User: The target, a DUF177 domain-containing protein from Bacillota: MIIIISFKQEVRKLKIYLADLKDEQGNYINYHFLIKPGSIKIENENFSFKDSITLYVSASYTGRALNLKGYFKTKIELSCSRCLNSFIYLLESDFQEKFQHISSESEKEPFHEDFFRGEAFNLAGILRENIILALPLKPVCSSNCKGLCPVCGQNLNTAKCNCEVLNVDPRLEGLKKLLEK
The starting minibinder: DLDELNRIIRILYIILRILREMIKELRKQGGAGKETREILEKIYEIIKEIYEEVKEIREEEEAAAQ

Modelled complex:
Amino acid sequence: MIIIISFKQEVRKLKIYLADLKDEQGNYINYHFLIKPGSIKIENENFSFKDSITLYVSASYTGRALNLKGYFKTKIELSCSRCLNSFIYLLESDFQEKFQHISSESEKEPFHEDFFRGEAFNLAGILRENIILALPLKPVCSSNCKGLCPVCGQNLNTAKCNCEVLNVDPRLEGLKKLLEK
Amino acid sequence: DLDELNRIIRILYIILRILREMIKELRKQGGAGKETREILEKIYEIIKEIYEEVKEIREEEEAAAQ
């Protein structure tokens, strides 16, 4: 197992060279990257990276296909969907990808398949896609987050407010009494 | 069949990306479309689970084929 550590922050340094993989005759080669977040462009700006991205990749090349197994981790700052406070979230995921190698400029792109051209594969795109898929759709700072008061907006995790719900549905008053037991 | 599994995985990924963008767009509209957004969020989680399961099946098929 060969681990290559790259503390190069540029996207152009996130490459796997096919020559190295072909020398291994289909065996997997292990890579280790430490990536500064500024080198990965993410279109959704509702989060920010708070740590370098650690990326482990095992890659092999057989049958004109690049096989990738990966794992990444980083820390990001998100806004809680219940209380709107910022919090630190450990973002990590495994992924498995396969890309068909198209060796000719005139070769037809495969239908419904991932592909690449040339003698090197750039990991930045696949990393970006898997980061996006790992993002929570509904981030919460805690499973016990009390959220905001719907009347005054007070963060109920840090203080109480005296707001009352003035329009209780009459059909629910009986149920409310039962739940108070 | 590995070729069929690869096609399914790509299609599922495309669906997930479309759903994620639709959900983001509905969130910009505030309370309008909240019910639709919540339905799409549930569908997204189901498709994502299927996507992960099919990728595991592909890995099992690759291992069996040597």
């Amino acid at each position: 197992m060969i681990i290559i550590i790259s503390f190069k922050q540029e996207v152009r340094k996130l490459k796997i060279y096919l020559a190295d993989l072909k020398d291994e005759q289909g065996n997997y080669i292990n890579y280790h990257f430490l990536i500064k977040p500024g080198s990965i462009k993410i279109e959704n700006e509702n989060f920010s990276f708070k740590d370098s991205i650690t990326l482990y990749v095992s890659a092999s090349y057989t049958g004109r296909a690049l096989n990738l197994k990966g794992y990444f981790k980083t820390k990001i700052e998100l806004s809680c969907s219940r209380c709107l406070n910022s919090f630190i979230y450990l973002l990590e995921s495994d992924f498995q990808e396969k890309f068909q190698h198209i060796s000719s400029e005139s070769e037809k792109e495969p239908f419904h398949e991932d592909f690449f051209r040339g003698e090197a594969f750039n990991l930045a795109g696949i990393l970006r896609e898997n980061i996006i898929l790992a993002l929570p759709l509904k981030p919460v700072c805690s499973s016990n987050c009390k959220g905001l008061c719907p009347v005054c907006g007070q963060n109920l995790n840090t203080a109480k407010c005296n707001c009352e719900v003035l329009n209780v549905d009459p059909r629910l008053e009986g149920l409310k009494k039962l739940l108070e037991k | 069949d590995l070729d069929e599994l690869n096609r399914i995985i790509r299609i599922l990924y495309i669906i997930l990306r479309i759903l994620r963008e639709m959900i983001k767009e509905l969130r910009k509209q505030g309370g309008a479309g909240k019910e639709t957004r919540e339905i799409l969020e549930k569908i997204y989680e189901i498709i994502k689970e299927i996507y992960e399961e099919v990728k595991e099946i592909r890995e099992e098929e690759e291992a069996a084929a040597q």
Where do they meet?

Advisor: Two binder helices face a site made of the target's helical E129, N130, I132 and L133, strand residues D94 and Q96 to K98, and loop residues N44, E45, H112, D114 and L135 to K138. All structures and outcomes here are computed, not measured in a lab.

User: What does the change E62→A do? This second-helix glutamate forms a salt bridge with target K98.

Advisor: It gives a poorer predicted binder, with no reliable placement on the target. Alanine may lack the reach and polarity needed here. The start remains the working design.

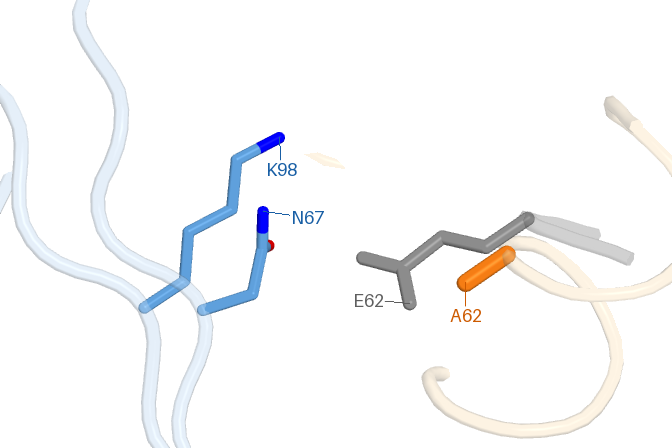
E62→A near target N67 and K98, with the old side chain gray, the new one orange and target residues blue. Here and below, any dashes link polar atoms that lie close in one sampled model; the text goes by what most predictions agree on, which may be fewer bonds.

User: And E45→I? The binder's E45, in the second helix, only grazes target L137.

Advisor: Predicted binding is weaker, so the change is dropped. The binding mode becomes uncertain, which so faint a contact doesn't explain.

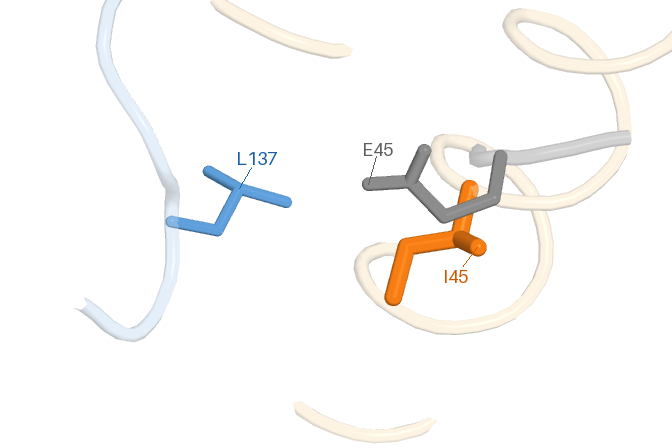
Binder E45→I beside target L137.

User: In the first helix, Y13 lies against target E129 and L133, hydrogen-bonding to E129. What about Y13→K?

Advisor: Predicted affinity increases greatly, and this becomes the working design. K13 keeps the L133 contact and forms a salt bridge with target E97, while binder K55 gains one with target D94. Binder R20 loses a backbone hydrogen bond. Lysine probably fits because its hydrocarbon stem can cover leucine while its charge reaches an acid.

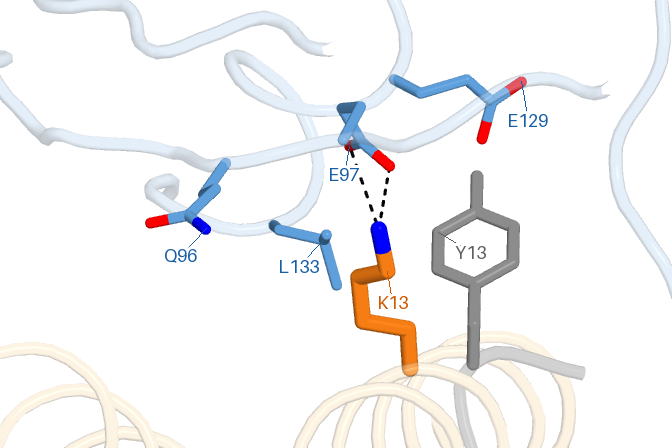
Y13→K among target Q96, E97, E129 and L133.

User: How does I23→V fare, where the first helix rests on target L137?

Advisor: It scores above the working design and is kept. Valine still touches L137, binder R20 regains its hydrogen bond to the target's L135 backbone, and binder R20 and K24 settle against target E45 and N44, respectively. The smaller side chain may let the helix sit closer.

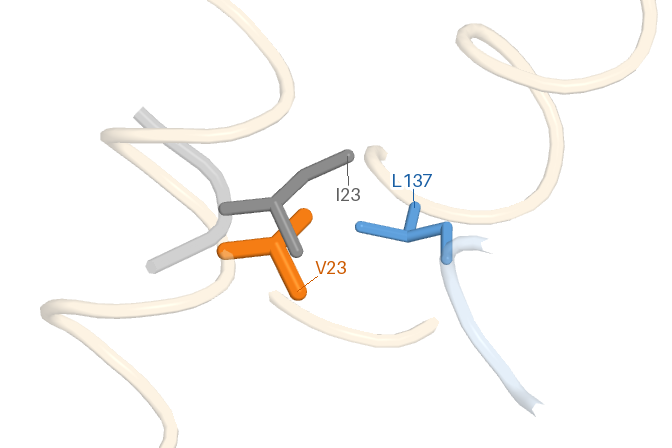
I23→V next to target L137.

User: Nearby, R20 contacts target E45, L135 and L137, with a salt bridge to E45 and that backbone bond. What happens with R20→D?

Advisor: Predicted binding is much weaker, no dependable complex emerges, and R20 stays. Aspartate is short, cannot donate that hydrogen bond and would bring negative charge toward target E45, all plausible costs.

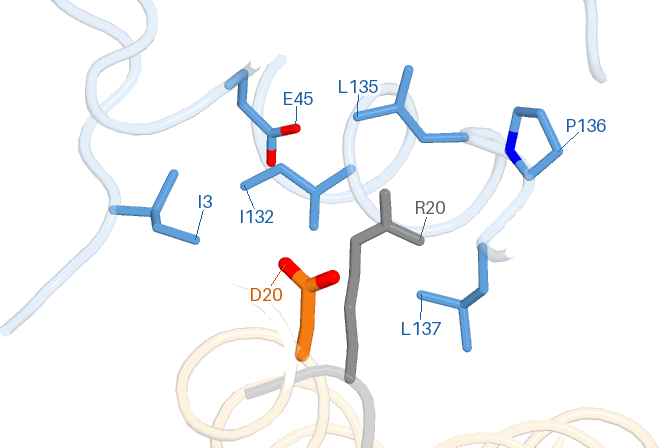
R20→D with target I3, E45, I132, L135, P136 and L137.

User: Take R20→M/V23→T/Y44→R. All three original residues touch target L137, Y44 from the second helix, and R20 also holds target E45 and L135.

Advisor: The set is predicted to be strongly deleterious and is discarded. Its position on the target is unresolved. Losing arginine's polar bonds or making L137's surroundings more polar could be responsible, but this step cannot separate them.

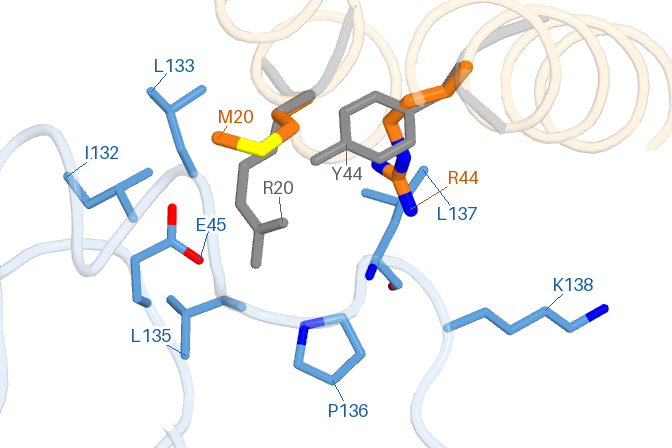
R20→M and Y44→R, laid onto the earlier design's pose, by target E45, I132, L133 and L135 to K138.

User: What of K24→Q? This first-helix lysine bonds to the backbone of target N44 and pairs with target E45.

Advisor: It is predicted to be neutral, so the working design stands. Glutamine keeps the backbone bond and replaces the salt bridge with a hydrogen bond to E45, suggesting that charge is optional here.

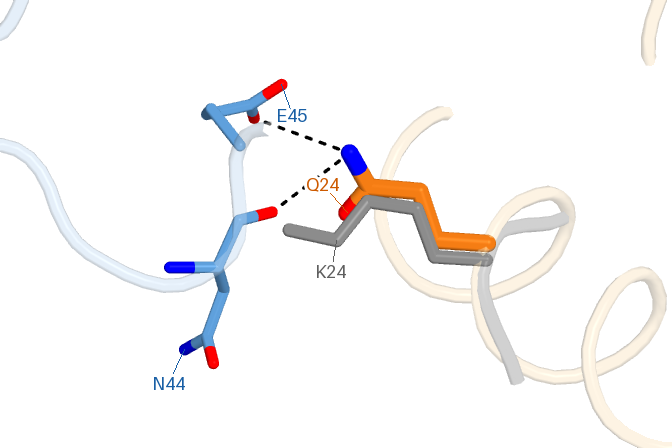
K24→Q beside target N44 and E45.

User: R17, also in the first helix, leans on target I132. Does R17→L matter?

Advisor: Predicted affinity is about the same, and the change is not adopted at this step. Leucine lies against target E129 and L133 instead. Salt bridges appear from binder D3 to target K98 and binder K13 to target E129, while binder R10 loses a backbone bond to target H112. The gains and losses may cancel.

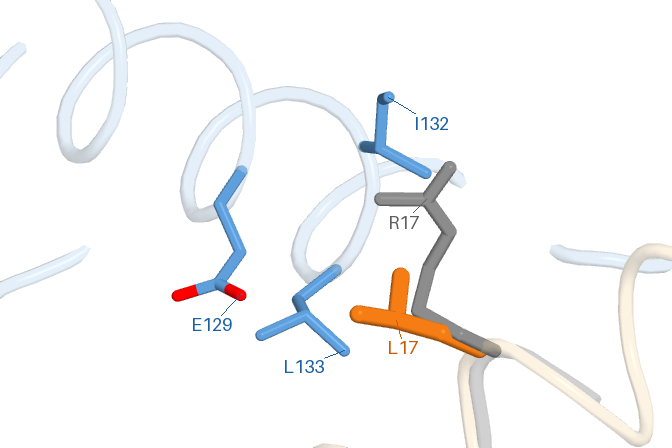
R17→L facing target E129, I132 and L133.

User: And I18→T next door, where isoleucine has no lasting target contact?

Advisor: It scores level with the working design and is set aside. Threonine makes no lasting contact either, which probably explains why.

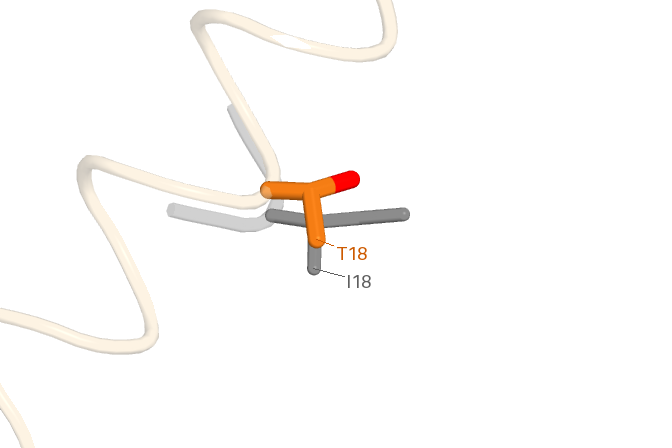
I18→T, with no target residue close enough to draw.

User: Consider R7→T/K13→N/Y44→M. R7, early in the first helix, has no stable partner, K13 touches target E97 and L133, and Y44 meets target L137.

Advisor: This is a far poorer predicted binder, without a trustworthy docked arrangement, and it is not kept. Asparagine cannot reproduce lysine's salt bridge, and methionine lacks tyrosine's broad ring. Either might matter, but no change here is tested alone.

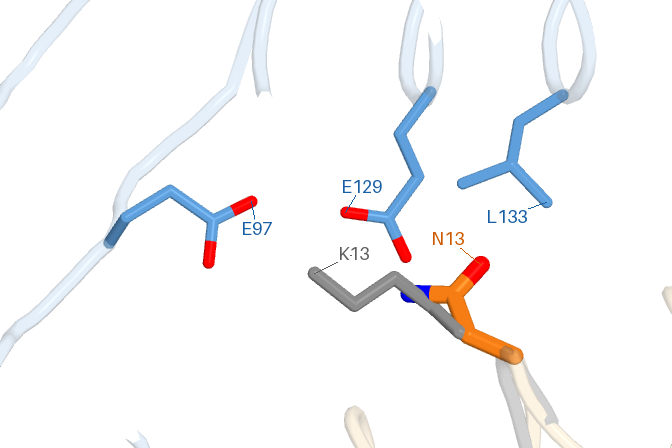
K13→N, laid onto the earlier design's pose, near target E97, E129 and L133.

User: How about L16→M/R20→H/K42→R? First-helix L16 sits against target L133, R20 engages target E45, L135 and L137, and second-helix K42 has no regular contact.

Advisor: Predicted affinity decreases sharply, so the working design is retained. M16 still meets L133, and R42 finds no steady partner. H20 hydrogen-bonds to target E45 and touches target I132 and L137, but lacks arginine's salt bridge and backbone bond. Binder E41 also loses its salt bridge to target K138. Replacing R20 is a likely cause, given the aspartate result, though the changes are confounded.

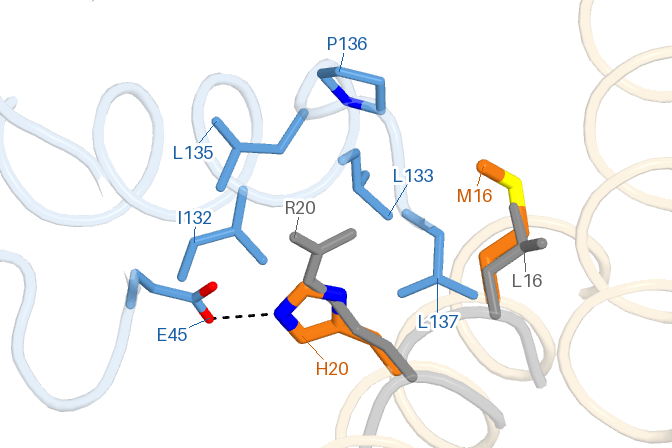
R20→H and L16→M with target E45, I132, L133, L135, P136 and L137.

User: What does reversing the charge of that unpartnered lysine, K42→E, do?

Advisor: Predicted binding is essentially unchanged, and K42 stays. Glutamate also makes no sustained target contact, so the charge here seems to matter little.

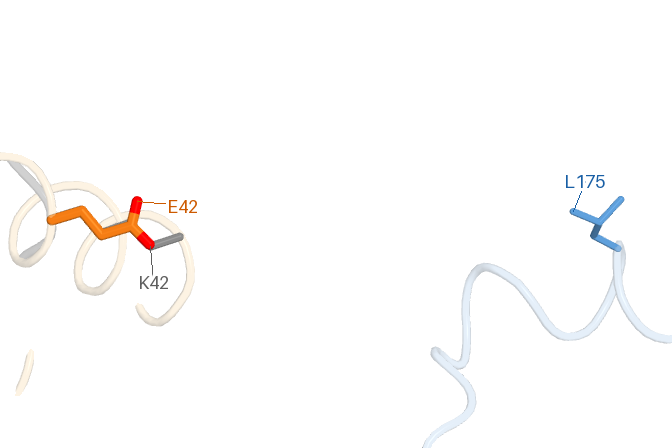
K42→E near target L175.

User: Now R17→L/K24→Q/E62→Q. In the working design, R17 touches target I132, K24 holds target N44 and E45, and E62 hydrogen-bonds to target Q96.

Advisor: The combination is a better predicted binder and becomes the working design. L17 spans target E129, I132 and L133, Q24 hydrogen-bonds to target E45, and Q62 keeps the Q96 bond. Binder R20 adds a bond to the target's P136 backbone, and binder D3 pairs with target K98, though binder K55 loses its backbone bond to target D94. Broader hydrophobic contact with polar bonds preserved may explain the gain. The first two changes are each neutral alone, but E62→Q is never isolated, so the credit belongs to the set.

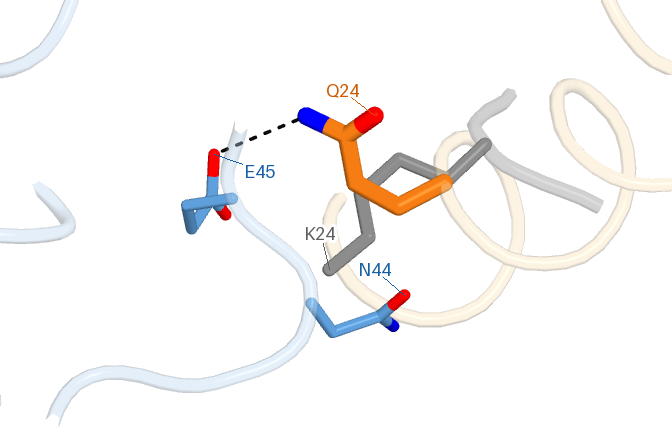
K24→Q, one of this step's changes, beside target N44 and E45.

User: E25, in the first helix, hydrogen-bonds to target N44. What follows from E25→Y?

Advisor: The change is predicted to be neutral and is left out. Tyrosine only brushes N44, so that hydrogen bond appears dispensable.

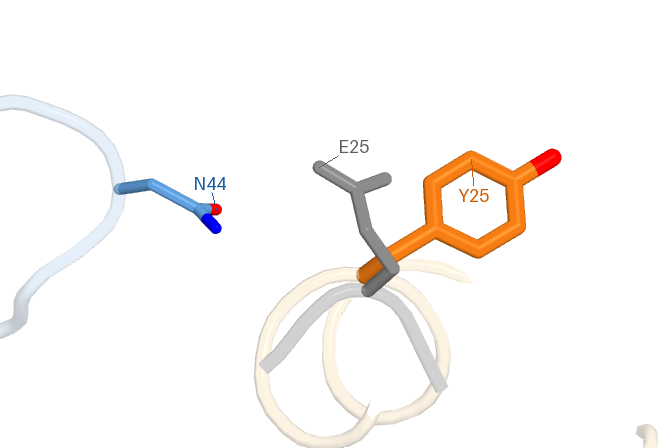
E25→Y next to target N44.

User: And E41→D? This second-helix glutamate contacts target L137 and forms a salt bridge with target K138.

Advisor: It scores below the working design, so E41 stays. Aspartate keeps both interactions and also lies against K138, so the contacts don't explain the decline. Its lower helix propensity might contribute.

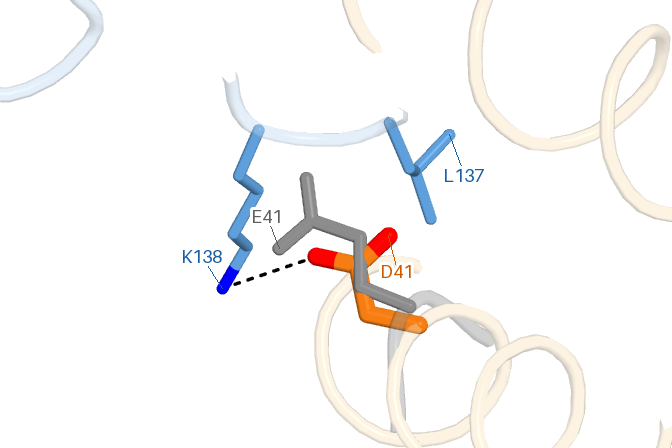
E41→D beside target L137 and K138.

User: Which design is best overall?

Advisor: The one carrying Y13→K/R17→L/I23→V/K24→Q/E62→Q, a far better predicted binder than the start, with a confidently modelled interface.
Its sequence: DLDELNRIIRILKIILLILREMVQELRKQGGAGKETREILEKIYEIIKEIYEEVKEIREEEQAAAQ

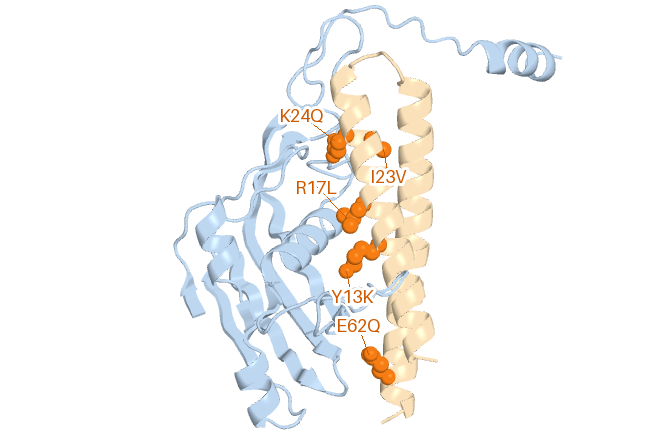
The whole final complex, target pale blue and binder pale orange, with side chains that differ from the start as orange spheres.

User: What does this target want from a binder?

Advisor: The predictions favor nonpolar cover for the target's I132, L133 and L137, bordered by long polar side chains. Binder L16, L17, Y44 and the stem of K13 supply that cover, and valine is preferred to isoleucine at binder position 23.

Lysine at 13, reaching target E97, gives the largest predicted gain from a single change. Arginine at 20 links target E45 to the L135 and P136 backbone, and every variant replacing it scores far lower. Binder position 41 favors glutamate over aspartate opposite target K138, while 24 and 62 accept glutamine, hydrogen-bonding to target E45 and Q96. Binder positions 18, 25 and 42 tolerate the changes tried.

The predictions argue against replacing binder R20, especially with an acid, and against alanine at 62 or isoleucine at binder position 45. Replacing binder Y44 is also suspect, though that evidence comes only from combined changes.